# Substitutions in a minibinder against an SHSP domain-containing protein

## Starting design

The starting design is a 69-residue minibinder that lies against a strand and neighbouring loops of an SHSP domain-containing protein from unclassified Gemmatimonadota.

Target sequence, possibly one domain of the protein: MAHGRPVGFVASPKWKPPTDIYETAGEFVLHMDIAGMRAEDFSVEFADGILTISGERTPRREGKRHYHAMEVQVGPFERRFRVPVPVNPSSIHASYEHGFLEVRLTKIPDRRSGPQSVKVT

Starting binder sequence: GLSPEARARARAVHDELLRYYEAGDVEKFKRTYLKYYGPDDEIAGDPMYYFKKYSDYILEQLARVFANQ

The two are predicted to dock like this:
Amino acid sequence: MAHGRPVGFVASPKWKPPTDIYETAGEFVLHMDIAGMRAEDFSVEFADGILTISGERTPRREGKRHYHAMEVQVGPFERRFRVPVPVNPSSIHASYEHGFLEVRLTKIPDRRSGPQSVKVT
Amino acid sequence: GLSPEARARARAVHDELLRYYEAGDVEKFKRTYLKYYGPDDEIAGDPMYYFKKYSDYILEQLARVFANQ
Repeated sequence: MAHGRPVGFVASPKWKPPTDIYETAGEFVLHMDIAGMRAEDFSVEFADGILTISGERTPRREGKRHYHAMEVQVGPFERRFRVPVPVNPSSIHASYEHGFLEVRLTKIPDRRSGPQSVKVT
Repeated sequence: GLSPEARARARAVHDELLRYYEAGDVEKFKRTYLKYYGPDDEIAGDPMYYFKKYSDYILEQLARVFANQ
């Protein structure tokens, strides 16, 4: 029964790049290991509170190979992160250095300021 | 703008989340928090940690989800 589907009909498995997520007092920060790529090989999008990082890491293509270990994940990836704090979407900044993608978003307060007291002198 | 129906639905879900938050039910909170989003959505942080501090933000995000259905 399960053998009736051809290989490739099921979408290739997406790998999940290792990712740290942390915050500082002012920022929400994502740090992702996607070594061996160029910046044009992946996309960073932030919309509706969801940070989406997607791309494809291409396998090395030279010659015939006899693998003794094959652990480096390649192919397409997509991770979608719901950001649980309000951030300024215009503040998003991404950098890619040494194979690590870093995405920073400036946090903003969720609550409105209350009425301000007027000083009487 | 957001319809009264979307806001009412969001408030109901937010009230459910509040009940799980107060009970300390991490698994029901997380499952309910993600129920209305795509199956591949992950939480980028602990939403229970932020729930009380950012209650209005979470309520508005839920209302946006229901307005797009």

All structures and changes in binding are computed, and none has been checked by experiment.

In a binder loop, Glu42 and Ala44 pair backbone to backbone with the target strand carrying Arg80 and Arg82, while Asp41 and Glu42 form salt bridges with target Arg80 and Arg79, respectively. On the binder's third helix, Tyr50, Tyr54 and Tyr57 cover target Pro84, Val85 and Pro86. Each variant is built from, and compared with, the best design so far, called the incumbent.

## D41E, Q61D and N68R

With D41E, Q61D and N68R, predicted binding improves over the starting design. The longer loop residue Glu41 keeps the salt bridge to target Arg80, adds one to Arg82 and reaches Ile50. On the third helix, Asp61 pairs with target Arg82, which Gln61 only grazed, and Arg68 forms a new salt bridge with target Asp48. Charge matching plausibly helps, but the pose also shifts and no single substitution can be credited. This variant becomes the incumbent.

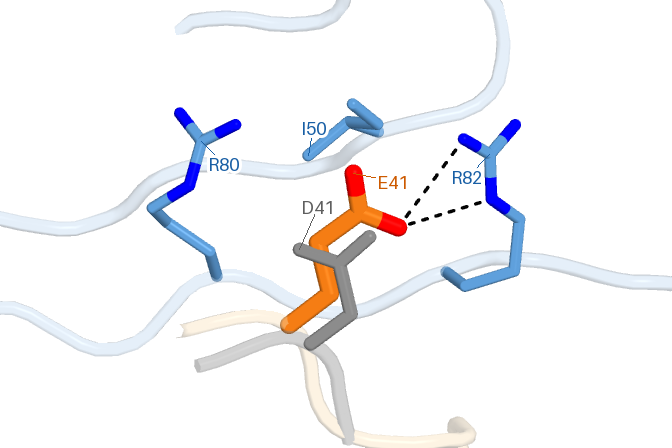
D41E near target Ile50, Arg80 and Arg82, with the old side chain gray, the new one orange and target residues blue. These views use one predicted model apiece and draw its polar contacts as dashes; some don't hold up in repeat predictions, and the text doesn't count them.

## E42N

Variant E42N is predicted to be a severely compromised binder and yields no reliable pose. Glu42 bridges to target Arg79, lies against Phe81 and pairs with the strand backbone. The shorter, neutral asparagine cannot form that salt bridge, which may destabilize the loop's placement.

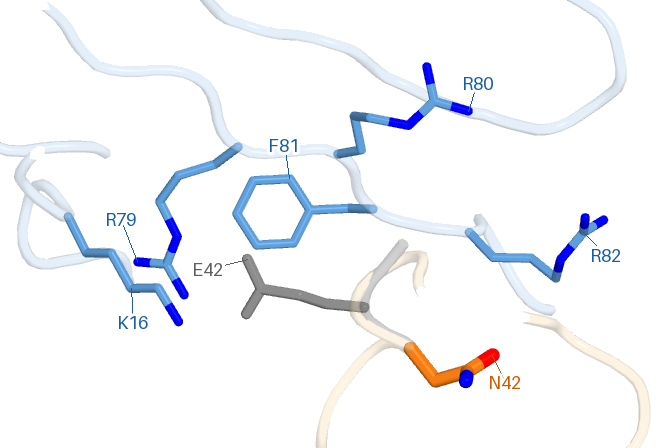
E42N with target Arg79, Arg80, Phe81 and Arg82.

## Y57L

After Y57L, the binder likely binds much more loosely. Tyr57, on the third helix, covers target Pro84, Val85 and Pro86. The leucine variant cannot be placed with confidence, so no new contacts are available to explain the loss.

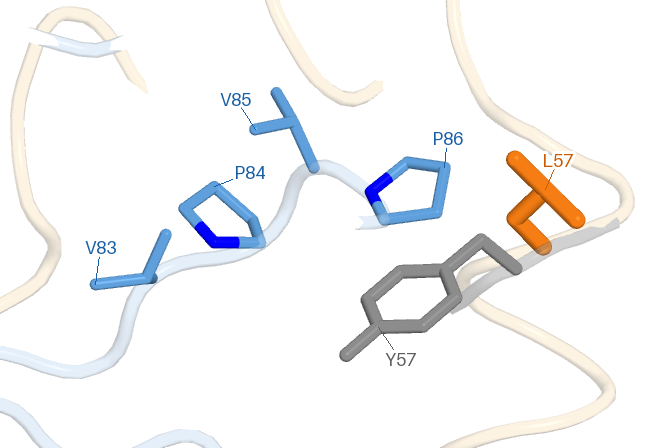
Y57L beside target Val83, Pro84, Val85 and Pro86.

## Y54H

For Y54H, predicted binding deteriorates. Tyr54, also on the third helix, hydrogen-bonds to target Glu23 and contacts Val85 and Pro86, whereas His54 retains only Val85. Binder Tyr50 takes over the bond to Glu23, but apparently does not compensate for the smaller ring's reduced coverage.

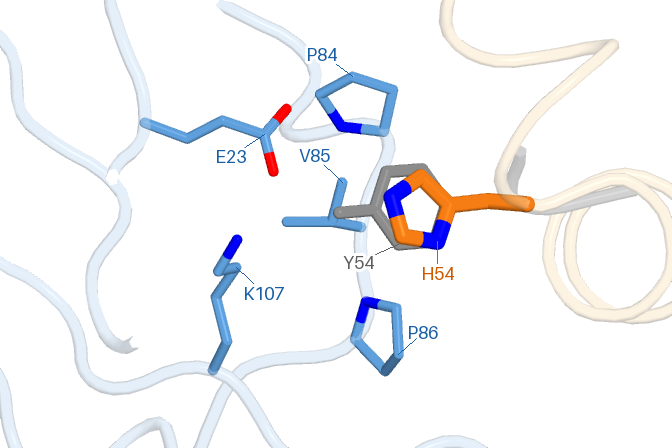
Y54H with target Glu23, Val85 and Pro86.

## G38A

Variant G38A behaves as a greatly improved binder in the predictions and becomes the incumbent. Gly38 has no stable target contact, and Ala38 only brushes target Arg82. The changes lie nearby: binder Tyr37 gains a backbone hydrogen bond to target Arg82 and contact with Pro84, while Glu41 settles against target Arg80. Glu41 loses its salt bridge, and Ala44 its backbone bond, to target Arg82. Alanine is less flexible than glycine and may favor a better loop conformation.

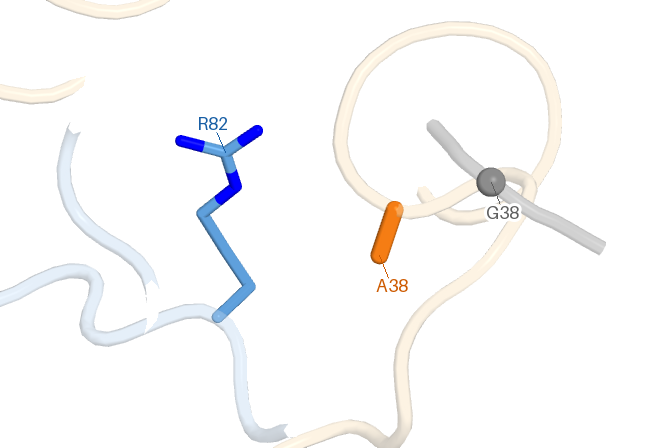
G38A near target Arg82, with the old binder laid onto the new pose.

## Y37L, E41V and D61M

After Y37L, E41V and D61M, binding is likely far weaker. In the loop, Leu37 keeps the backbone bond to target Arg82 but loses the ring's packing with Arg82 and Pro84. Val41 touches target Ile50, Arg80 and Arg82 without Glu41's salt bridge to Arg80, and helical Met61 gives up the salt bridge to Arg82. Removing two acids from this basic surface is a plausible cause, though the three effects cannot be separated.

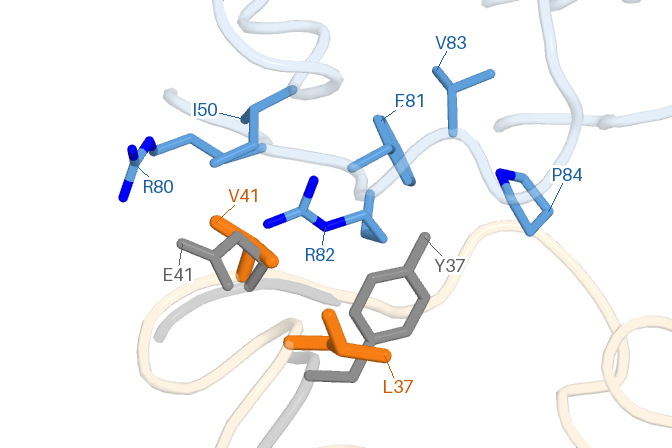
E41V and Y37L with target Ile50, Arg80, Arg82 and Pro84.

## E42Q

With E42Q, computed binding declines. Gln42 still contacts target Phe81 and hydrogen-bonds to the Arg82 backbone, but the salt bridge to Arg79 and the backbone pairing with Arg80 disappear. Binder Glu41 also trades target Arg80 for Lys16. Because glutamine is nearly the size of glutamate, the result suggests that the charge itself matters.

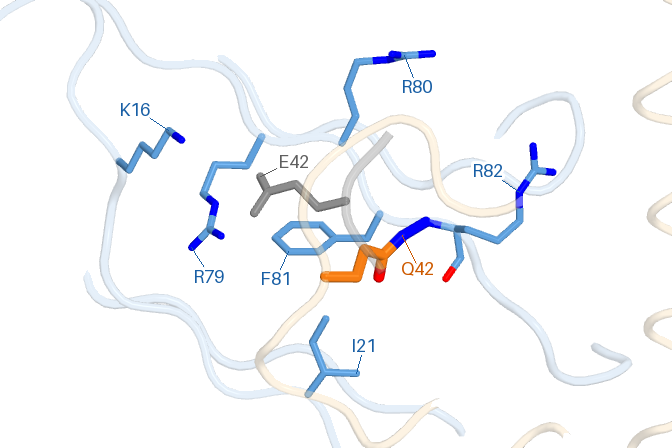
E42Q with target Lys16, Arg79, Arg80, Phe81 and Arg82.

## A38R, E41L and Y49F

The variant combining A38R, E41L and Y49F is a much poorer binder in the model. Arg38 places a positive charge against target Arg80, just as Leu41 exchanges the salt bridge to that residue for broader nonpolar contact. Helical Phe49 loses tyrosine's marginal contact with target Glu23, and binder Tyr37 leaves target Arg82 and Pro84. Repulsion may contribute, but no substitution is isolated.

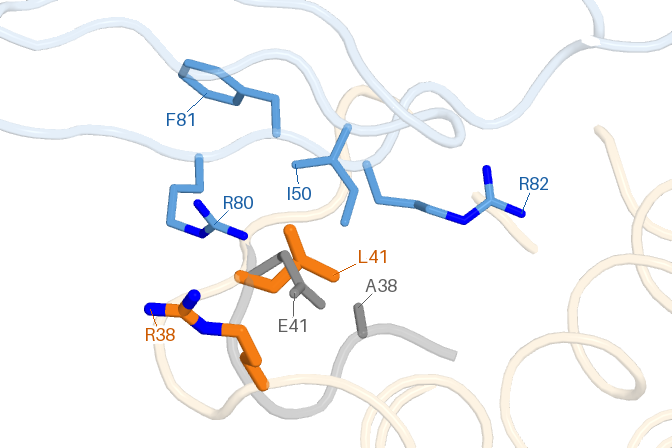
E41L and A38R with target Ile50, Arg80, Phe81 and Arg82.

## K53R

After K53R, the binder likely holds the target far less tightly. Lys53, on the third helix, sits near the like-charged target Lys107, while Arg53 has no persistent contact. Elsewhere, binder Ile58 leaves target Pro84 and binder Arg68 loses its salt bridge to target Asp48, although other bonds form. The local contacts do not explain so large a loss.

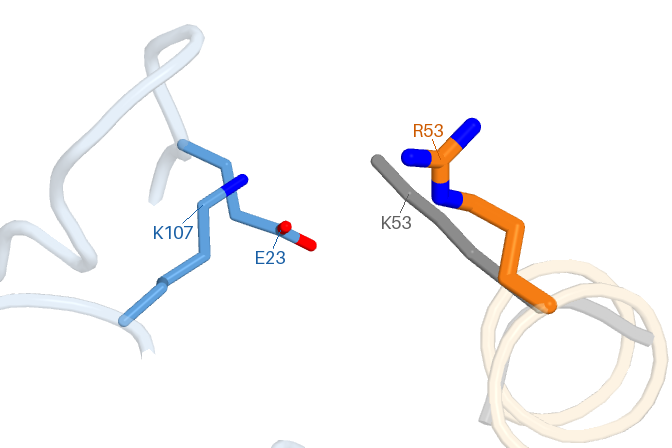
K53R with target Glu23 and Lys107.

## D40A

For D40A, predicted binding improves, and the variant becomes the incumbent. Loop residue Asp40 only skims target Arg80, whereas Ala40 nestles against target Ile50 and Arg82. Tyr33, on the binder's second helix, now hydrogen-bonds to target Arg82 and contacts Pro84, as Tyr37 loses its backbone bond and its Pro84 contact. A small nonpolar side chain appears to let the loop seat differently.

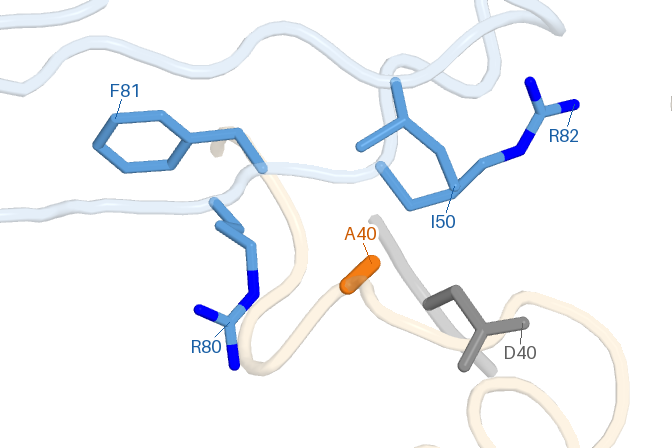
D40A with target Ile50, Arg80 and Arg82, the old binder laid onto the new pose.

## A40T

Variant A40T is computed to be a badly compromised binder. Thr40 leaves target Ile50 and Arg82 and makes only glancing contact with Arg80. Binder Tyr33 disengages and Tyr37 resumes its earlier contacts. Like aspartate, threonine is larger and more polar than alanine, and it seems unable to occupy the same site.

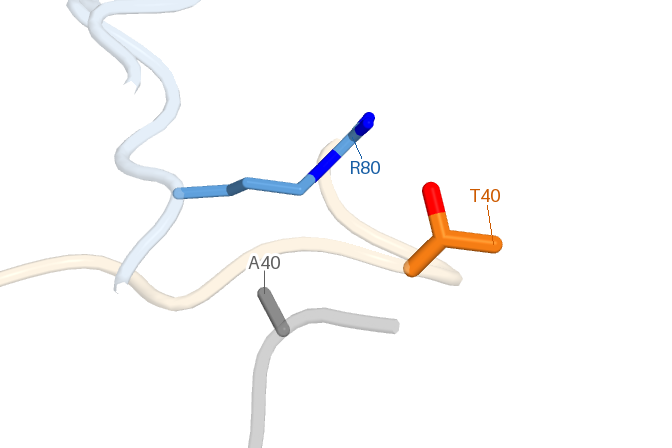
A40T near target Arg80, with the old binder laid onto the new pose.

## Y57D

After Y57D, the binder likely binds about as before, and the incumbent stays. Asp57 retains contact with target Pro86 but loses Pro84, Val85 and the hydrogen bond that Tyr57 now makes to Arg82. The ring is therefore dispensable in this background. A negative charge near a basic surface might offset the lost packing, but the contacts do not explain why aspartate is tolerated when leucine, in an earlier incumbent, is not.

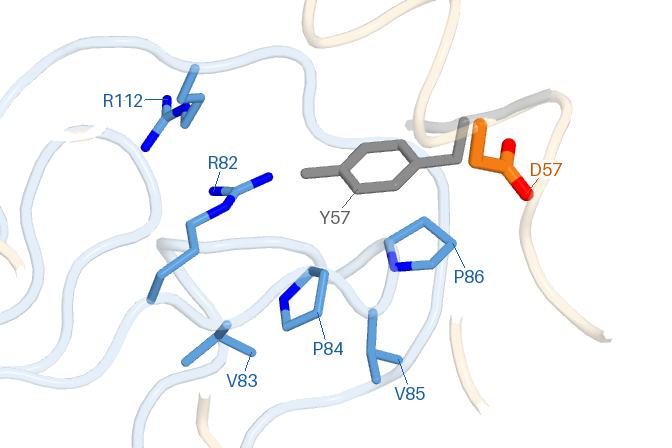
Y57D with target Arg82, Pro84, Val85 and Pro86.

## Y33Q, E42Y and E60Y

With Y33Q, E42Y and E60Y, predicted binding deteriorates sharply and no dependable pose emerges. The variant removes binder Tyr33's ring from target Arg82 and Pro84 and binder Glu42's charge from target Arg79. Glu60, on the third helix, has no lasting contact to lose. The result agrees with the other replacements of Glu42, but cannot be assigned to that position alone.

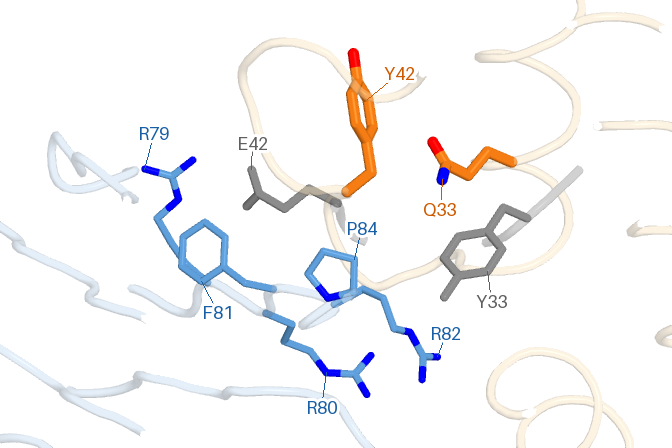
E42Y and Y33Q with target Arg79, Phe81, Arg82 and Pro84.

## D56P

Variant D56P is predicted to be roughly equivalent to the incumbent, which is retained. Asp56 forms a salt bridge with target Arg112, and Pro56 makes no regular contact, so that bridge appears to contribute little. Proline usually disrupts helices, yet here it carries no evident cost in modelled binding.

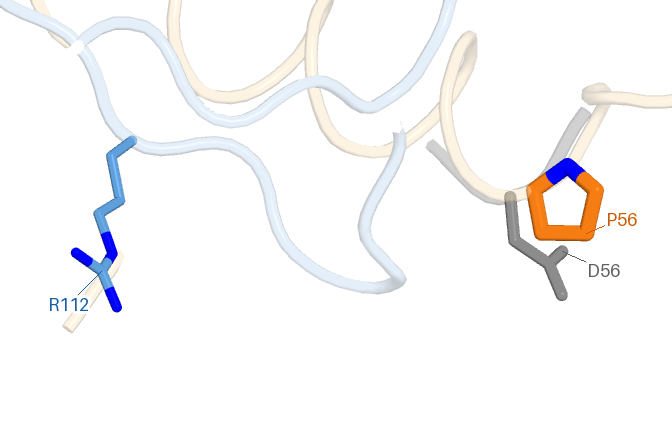
D56P near target Arg112.

## Y50H

After Y50H, binding is likely looser. His50, on the third helix, gains a hydrogen bond to target Glu23 and keeps contact with Pro84, but loses tyrosine's contact with Val85. Binder Tyr33 also withdraws from target Arg82 and Pro84. The new polar bond seems a poor exchange for this packing.

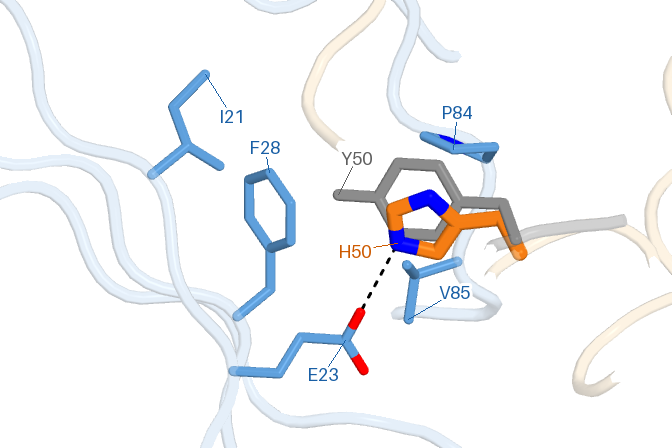
Y50H with target Glu23, Pro84 and Val85.

## D61Y

For D61Y, computed binding falls steeply. Tyr61 lies against target Asp48 and hydrogen-bonds to its backbone, abandoning Asp61's salt bridge to target Arg82. Binder Tyr33 loses its hydrogen bond to the same arginine. Asp61 may therefore hold that side chain in position for other contacts.

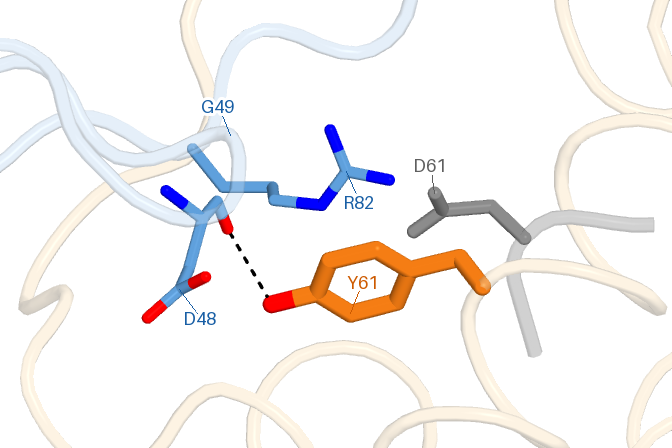
D61Y with target Asp48, Gly49 and Arg82.

## Y33N

Variant Y33N behaves as a weaker binder in the predictions. Asn33 scarcely reaches target Arg82, losing tyrosine's hydrogen bond and its packing with Arg82 and Pro84. Binder Tyr54 and Tyr57 also lose hydrogen bonds to target Lys107 and Arg82, respectively. Asparagine is probably too short to span the gap from the second helix.

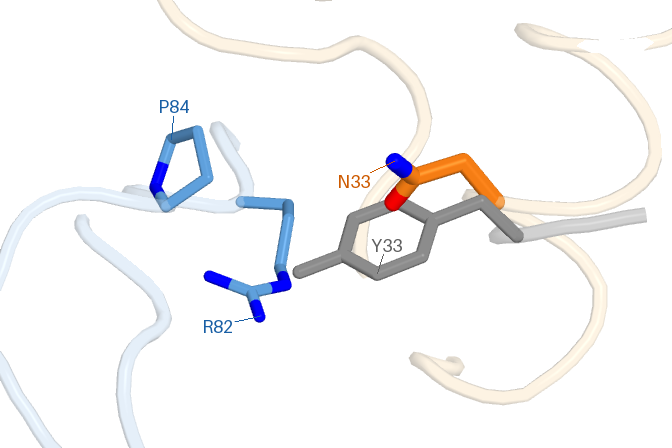
Y33N with target Arg82 and Pro84.

## Final design

The best design carries G38A, D40A, D41E, Q61D and N68R. It is predicted to bind far better than the starting design, with a confidently modelled interface.

Final binder sequence: GLSPEARARARAVHDELLRYYEAGDVEKFKRTYLKYYAPAEEIAGDPMYYFKKYSDYILEDLARVFARQ

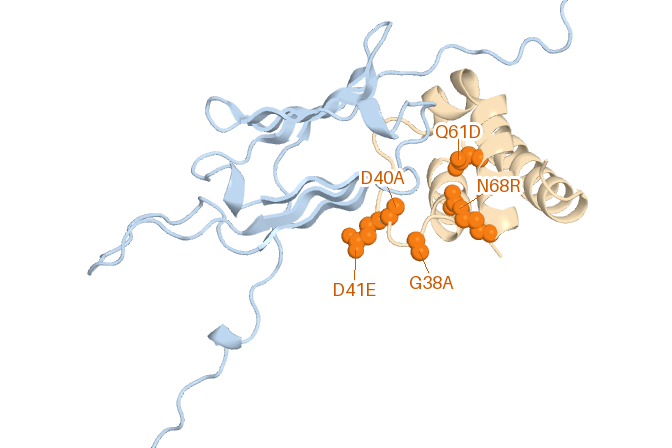
The final complex, with the target pale blue, the binder pale orange and side chains that differ from the start as orange spheres.

## What the target wants from a binder

The predictions favor a loop that pairs with the target strand and supplies acids to its arginines. Binder Glu42 meets target Arg79, and helical Asp61 meets target Arg82; single replacements at either position weaken predicted binding. Binder Glu41 meets target Arg80, although its contribution is never isolated. Alanine is favored at binder position 38, probably for loop shape, and at position 40, where it fits against target Ile50 and Arg82.

The predictions also favor tyrosine at binder positions 33, 50 and 54, whose rings together cover target Arg82, Pro84, Val85 and Pro86, with hydrogen bonds to Arg82, Glu23 and Lys107. Binder position 56 tolerates proline and position 57 tolerates aspartate, without predicted gain.

The changes to avoid, on this computed evidence, are neutralizing binder Glu42 or Asp61, placing a larger polar residue at position 40, and shrinking the tyrosines at 33, 50 or 54. Arginine at 53 and leucine at 57 are also strongly disfavored, for reasons the contacts leave unresolved.